Q: The target is a DUF3168 domain-containing protein from Motilimonas pumila.

Target sequence: MAFNIEAFLKDTNSDLNLDSISRIVSEYVPYAKVHFDEGCPPFIDKHIKVTVSETDFGEAGDWTADVLLESGELVNQCAKEALLADGSNRIDIKEIGMVQARVRVYFRSDDEQKYTNTMIDLMSFLESIPNAAVYDSNQNKFVE

Starting antibody Fv, numbered sequentially along each chain: VH: EVQLQESGPSLVKPSQTLSLTCSVTGDSITRHFISWIRKFPGNKLEYMGYIYYGEFIYYHPSLKSRISITRDTSKNQYYLQLNSVTTEDTATYYCASYQQVVWGAGTTVTVSS VL: DIVLTQSPATLSVTPGDSVSLSCRASQSVGQHLHWYQQKSHESPRLLIKYAKFLESGIPSRFSGSGSGTDFTLSINSVETEDFGMYFCQQNKTQNYTFGGGTKLEIK

In silico complex, binder last:
Amino acid sequence: MAFNIEAFLKDTNSDLNLDSISRIVSEYVPYAKVHFDEGCPPFIDKHIKVTVSETDFGEAGDWTADVLLESGELVNQCAKEALLADGSNRIDIKEIGMVQARVRVYFRSDDEQKYTNTMIDLMSFLESIPNAAVYDSNQNKFVE
Amino acid sequence: EVQLQESGPSLVKPSQTLSLTCSVTGDSITRHFISWIRKFPGNKLEYMGYIYYGEFIYYHPSLKSRISITRDTSKNQYYLQLNSVTTEDTATYYCASYQQVVWGAGTTVTVSS
Amino acid sequence: DIVLTQSPATLSVTPGDSVSLSCRASQSVGQHLHWYQQKSHESPRLLIKYAKFLESGIPSRFSGSGSGTDFTLSINSVETEDFGMYFCQQNKTQNYTFGGGTKLEIK
């Protein structure tokens, strides 16, 4: 199944932008093609696409994940919903109800489990973001 | 930074269950990923499996019917259980962190009657 | 399983020599090939990740190259501390495998 893992950004003091995220992501997945996808505004904003090939040439049938930097009231609403769904009352995530920004990774389906290593690498990227809380929307839980 | 230490019995009888503990100390984001690797006599290495956040678990297919990898986050400990051991399971067992950057010192387990 | 074949099995050299160790995969692993060193009575130590990226703290005399099925670990000007076992490992698939190793020994 396709799924999302989200890092809600507790502080706005981060110098995170698509360029810096692209560079950091490339350090976590050096074997992948990391490039910008311009999207289709206003429907799909510019984002980062991570492409992993079964061959060295990036043929059709490659697996991809998207890395998105999102902000605004919709993100705050998602953060509040995540807090309610998690329900744990953990002290380390209480301020998530005030956040306005997130980094989200959308993982495409991998029914044959060929790309689990890449998913772990990208989750490790999310965990590396300072002052962020990582949320798994499939399990409705903040990761520890 | 991160330190890993294996512990458990050095001798196990055939058909019994081998149980090992990996204790994690130090501050690291990568403490949520632990793998188990073993080295046989003759210097052959085998990747046994891993656990990541308790939700992502992988076992080597040849071990899948008898291996279990679990964790206790309150103790910062990870556990390997290998059922129905034979003399072929005699090896040095290691736990390792994400991308195998940090390895434990290893613990040698002999399976013998 | 993806079989990794390392050659030579043993390499005898004098400190100061430059050497190359080979790892060949039975099918393509792309760049998902890693190199480890294990000295006597020590745990393995990661040297090179993803074919060519030097791990932090590893001396620059170590380098890696290759993609797909043929990979090389090079040591420029071997030092006495470099003697020991060298293993390649692939994680292209979840069924990670190691090569049989190359022993680097003093001549």

All structures and binding effects here are computed, not measured. What does heavy-chain Q99K do?

A: This variant is predicted to bind more tightly and becomes the parent sequence. Gln99, in CDR-H3, only grazes target Asp121. Lysine forms a salt bridge with that aspartate and a hydrogen bond to the backbone of target Tyr28. Pairing opposite charges probably outweighs the loss of packing between heavy-chain Ile29 and target Glu127.

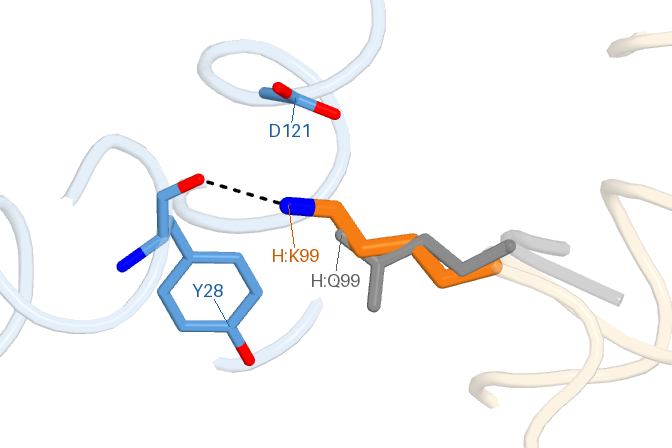
Heavy-chain Q99K, with the old side chain in gray, the new one in orange, and target Tyr28 and Asp121 in blue. The close-ups each come from a single predicted structure, whose polar contacts are dashed; the description keeps to bonds found in a majority of the models.

Q: What about heavy-chain F56V, in CDR-H2?

A: It brings a large predicted loss and is dropped. Phe56 rests against target Met123, and valine may be too short to cover that hydrophobic surface. The variant cannot be placed reliably on the target, so its contacts are unknown.

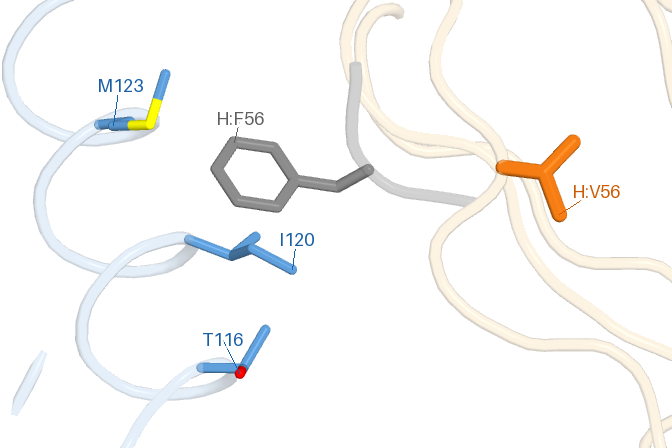
Heavy-chain F56V, overlaid on the parent's pose, with target Thr116, Ile120 and Met123.

Q: How do heavy-chain S28R and Y53R fare together?

A: The modelled interface improves, and both replacements are kept. In CDR-H2, Tyr53 lies against target Met123 and Val143; arginine keeps the valine contact and adds a salt bridge to target Asp136. Position 28, in CDR-H1, has no consistent contact before or after, so the bridge is the likelier explanation, though neither replacement is tested alone.

Elsewhere, heavy-chain Phe56 gains packing against target Thr116. The apparent costs are that heavy-chain Glu55 comes near the like-charged target Asp136, and that hydrogen bonds disappear from heavy-chain Tyr52 to the target Ser124 backbone and from light-chain Ser67 to target Asp56.

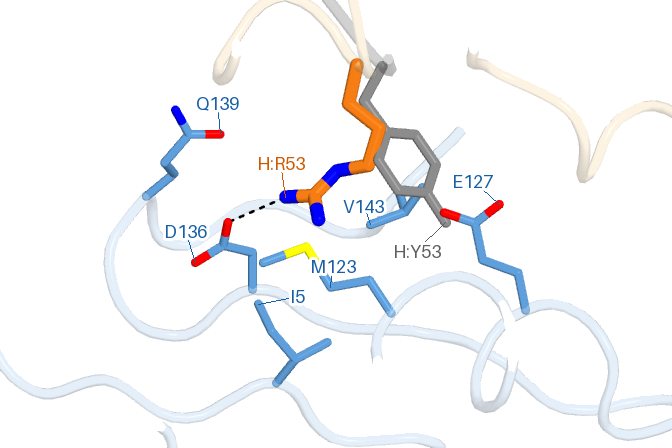
Heavy-chain Y53R among target Ile5, Met123, Glu127, Asp136, Gln139 and Val143.

Q: What happens with heavy-chain H32G?

A: The variant is expected to be a weaker binder, so His32 stays. This CDR-H1 histidine only brushes target Glu127, Val143 and Glu144, while glycine makes no lasting contact. Other contacts shift too: heavy-chain Tyr52 loses its hydrogen bond to target Glu127 and heavy-chain Tyr98 its packing against target Ser124, although new ones form, including heavy-chain Phe56 with target Met119. Histidine may help position the surrounding loops in a way flexible glycine cannot.

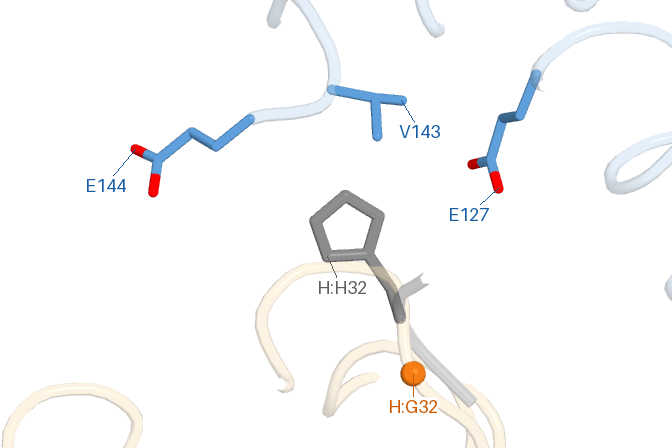
Heavy-chain H32G beside target Glu127, Val143 and Glu144.

Q: And heavy-chain F33L, next door?

A: Predicted binding is about the same, and the parent sequence keeps Phe33. Both side chains pack against target Ile120, suggesting that this contact needs hydrophobic bulk more than an aromatic ring. Heavy-chain Phe56 loses its contact with target Thr116 at no evident cost.

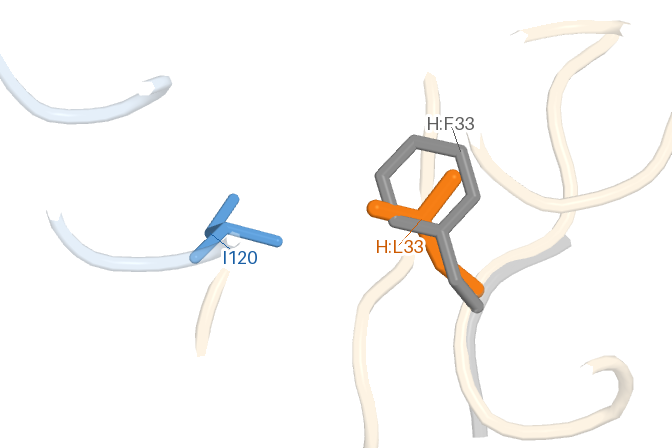
Heavy-chain F33L with target Ile120.

Q: Suppose heavy-chain E55G is combined with light-chain N91S and K92E?

A: That variant is far less likely to bind, by the model, and is set aside. In the parent, heavy-chain Glu55 touches target Gln139 and sits near target Asp136. In CDR-L3, the Asn91 backbone hydrogen-bonds to target Asn117, and Lys92 forms a salt bridge with target Asp56.

No dependable structure emerges for the new complex. Glutamate at light-chain 92 could repel that aspartate, and glycine could loosen CDR-H2, but their effects cannot be separated.

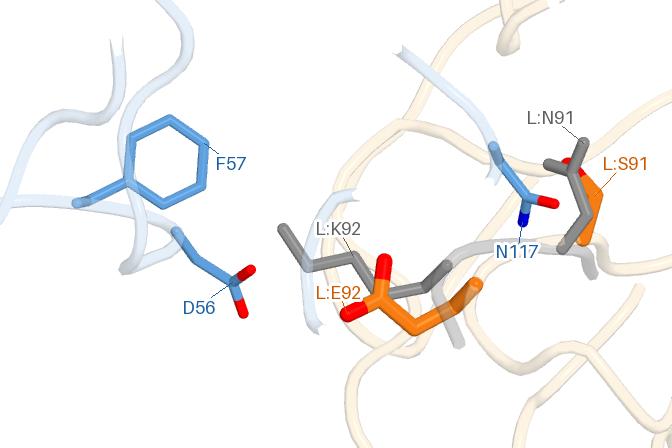
Light-chain K92E and N91S with target Asp56, Phe57 and Asn117.

Q: What does light-chain S28N do?

A: It leaves the prediction essentially unchanged and is not adopted. Ser28, in CDR-L1, just reaches target Asp56, and asparagine has no steady partner, so there seems little to lose here.

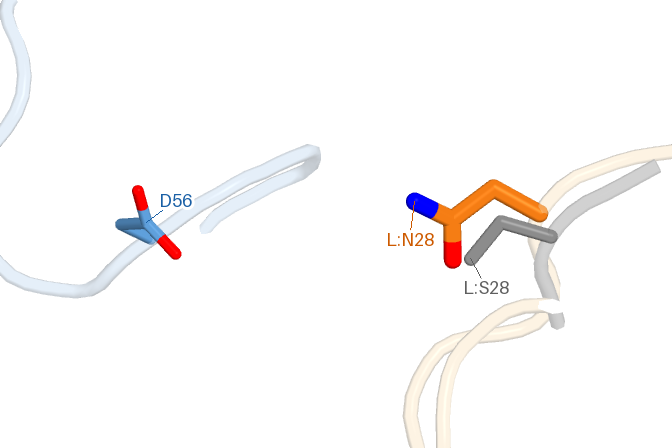
Light-chain S28N with target Asp56.

Q: How about heavy-chain E55D with light-chain F53I and Y96T?

A: Together they give a predicted gain, and all three enter the parent sequence. Heavy-chain Asp55 hydrogen-bonds to target Gln139, where glutamate simply packs, though it remains near target Asp136. In CDR-L2, Ile53 lies against target Pro30 just as phenylalanine does. In CDR-L3, Thr96 gives up the tyrosine's packing and hydrogen bond with target Asn117.

On the heavy chain, Arg28 and Ile29 now settle against target Glu127 and Ser124, respectively, while Lys99 loses its bond to the target Tyr28 backbone. The new contacts may outweigh the lost ones, but no single replacement can take the credit.

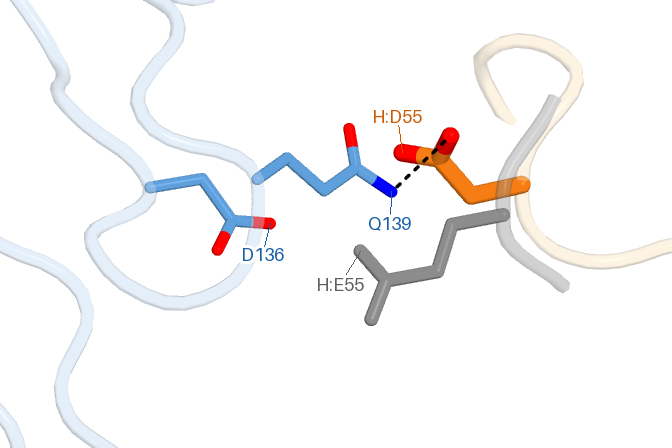
Heavy-chain E55D beside target Asp136 and Gln139.

Q: What comes of heavy-chain H32R and F33V plus light-chain N91S?

A: The modelled interface deteriorates, and the parent sequence stands. In this parent, heavy-chain His32 packs against and hydrogen-bonds to target Glu127, which Arg32 hardly touches. Heavy-chain Arg28 loses its packing there too, and Val33 scarcely reaches target Ile120. Light-chain Ser91 retains the backbone bond to target Asn117, so the CDR-H1 replacements are the more plausible cause.

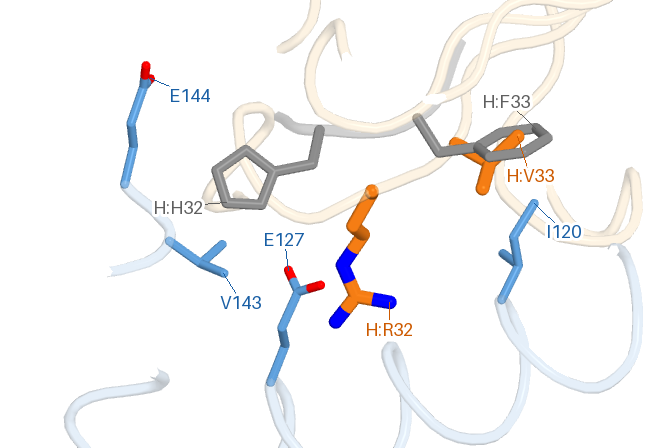
Heavy-chain H32R and F33V with target Ile120, Glu127, Val143 and Glu144.

Q: And heavy-chain Y52E, R53N and Y98D?

A: This variant is predicted to bind much more weakly and is discarded. Tyr52 covers target Ile120, Met123 and Glu127, hydrogen-bonding to the glutamate. Tyr98 covers target Ile120, Asp121 and Ser124, hydrogen-bonding to the aspartate. Arg53 supplies the bridge to target Asp136.

The variant's placement is too uncertain to read contacts from. Removing two rings and a positive charge while adding carboxylates opposite an acidic helix probably combines lost packing with repulsion.

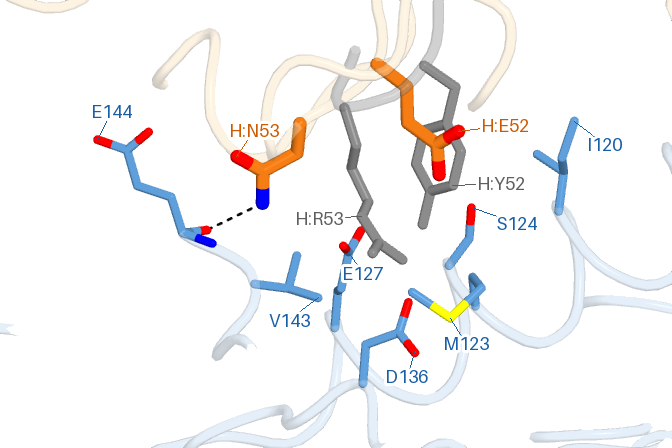
Heavy-chain Y52E and R53N with target Ile120, Met123, Ser124, Glu127, Asp136, Val143 and Glu144.

Q: How does light-chain N91D compare with the parent?

A: The two are about level in predicted binding, and Asn91 remains. The hydrogen bond to target Asn117 comes from the binder's backbone, so aspartate makes it too. A new bond from heavy-chain His32 to the target Glu144 backbone brings no clear benefit.

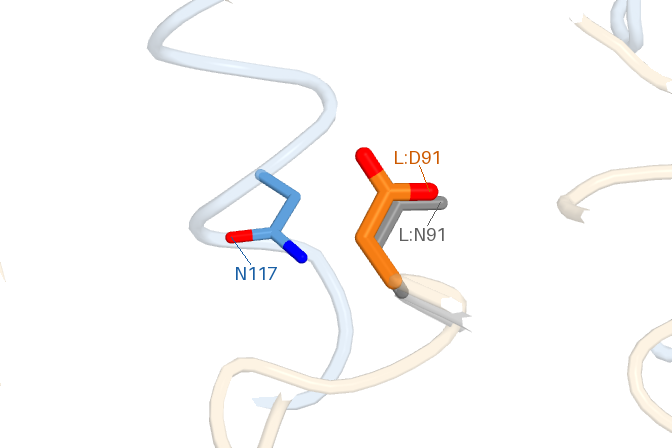
Light-chain N91D with target Asn117.

Q: What about heavy-chain F33R with light-chain N91S?

A: The result is a predicted loss, so neither is kept. Arg33 only skims target Asn117 and Ile120, and its charged side chain seems a poor substitute for phenylalanine against isoleucine. Light-chain Ser91 again preserves the backbone bond.

Heavy-chain Arg28 and His32 lose contacts with target Glu127, as does heavy-chain Ile29 with target Ser124. New contacts from heavy-chain Arg31 to target Glu127 and heavy-chain Lys99 to target Tyr28 apparently do not compensate.

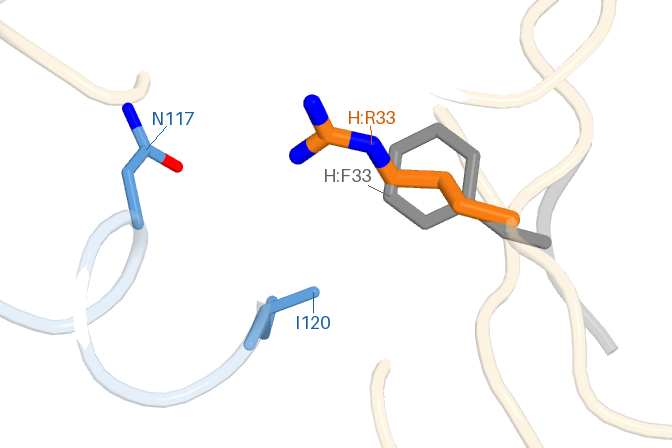
Heavy-chain F33R near target Asn117 and Ile120.

Q: What do heavy-chain R28K, D55T and K99Y do together?

A: They yield what is expected to be a weaker binder, and are not carried forward. Arg28 packs against target Glu127 and hydrogen-bonds to the target Ala132 backbone, whereas lysine merely grazes target Glu144. Thr55 removes the like-charge pairing with target Asp136 but trades the hydrogen bond to target Gln139 for packing. Tyr99 touches and hydrogen-bonds to target Asp121 but cannot form a salt bridge.

Around target Glu127, heavy-chain Arg31 and Arg53 gain polar contacts while heavy-chain His32 loses its own. Any of the three replacements could contribute to the outcome.

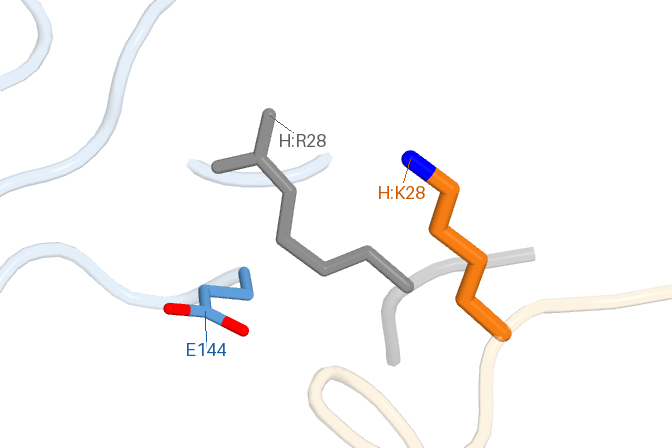
Heavy-chain R28K with target Glu144, the parent overlaid on the variant's pose.

Q: And light-chain K92M?

A: There is no appreciable predicted change, so Lys92 stays. In this parent it hydrogen-bonds to the backbone of target Glu54, while methionine lightly touches target Glu54 and Asn117. That bond appears to add little.

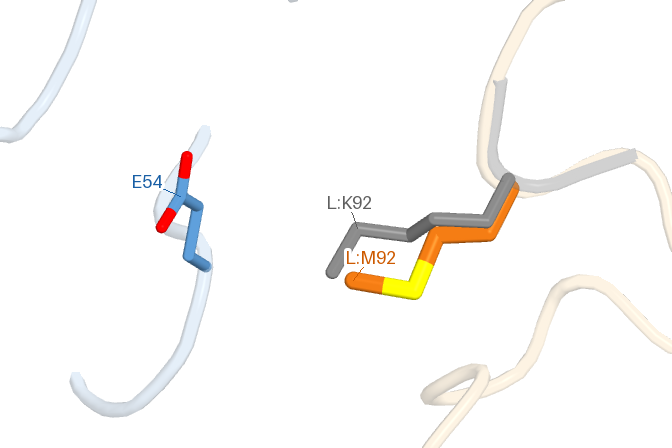
Light-chain K92M with target Glu54.

Q: Which design is best overall?

A: The one carrying heavy-chain S28R, Y53R, E55D and Q99K with light-chain F53I and Y96T. It is predicted to bind much more tightly than the starting design, and its interface is modelled with confidence.

Its sequence: VH: EVQLQESGPSLVKPSQTLSLTCSVTGDRITRHFISWIRKFPGNKLEYMGYIYRGDFIYYHPSLKSRISITRDTSKNQYYLQLNSVTTEDTATYYCASYKQVVWGAGTTVTVSS VL: DIVLTQSPATLSVTPGDSVSLSCRASQSVGQHLHWYQQKSHESPRLLIKYAKILESGIPSRFSGSGSGTDFTLSINSVETEDFGMYFCQQNKTQNTTFGGGTKLEIK

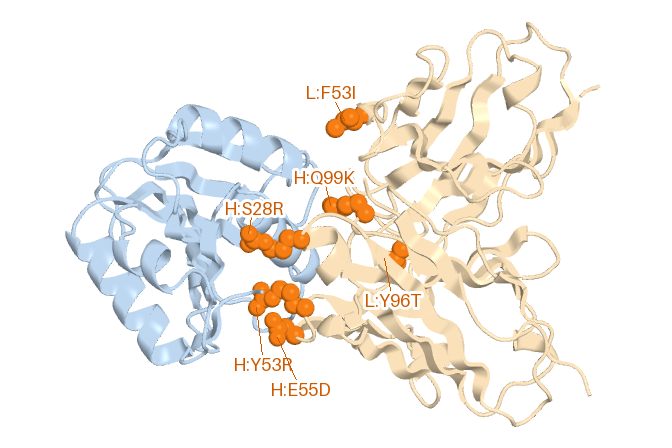
The final complex, with the target in pale blue, the binder in pale orange and side chains that differ from the start as orange spheres.

Q: What does this target want from a binder?

A: The predictions favor large hydrophobic or aromatic side chains over target Ile120 and Met123, supplied by heavy-chain Phe33, Tyr50, Tyr52, Phe56 and Tyr98, with leucine tolerated at 33. Around that patch they favor partners for the acidic residues: heavy-chain Lys99 for target Asp121, heavy-chain Arg53 for target Asp136, and heavy-chain Arg28, His32 and Tyr52 at target Glu127. Only Lys99 shows a predicted gain in isolation.

At the edges, heavy-chain Asp55 hydrogen-bonds to target Gln139, and light-chain Gln31, His32, Tyr50 and Ile53 cover target Pro30 and Tyr31. Light-chain positions 28, 91 and 92 allow some variation.

The predictions argue against small side chains at heavy-chain 32 and 56. Less certainly, since the replacements come in combinations, they also disfavor valine or arginine at heavy-chain 33 and new negative charges facing the target's carboxylates.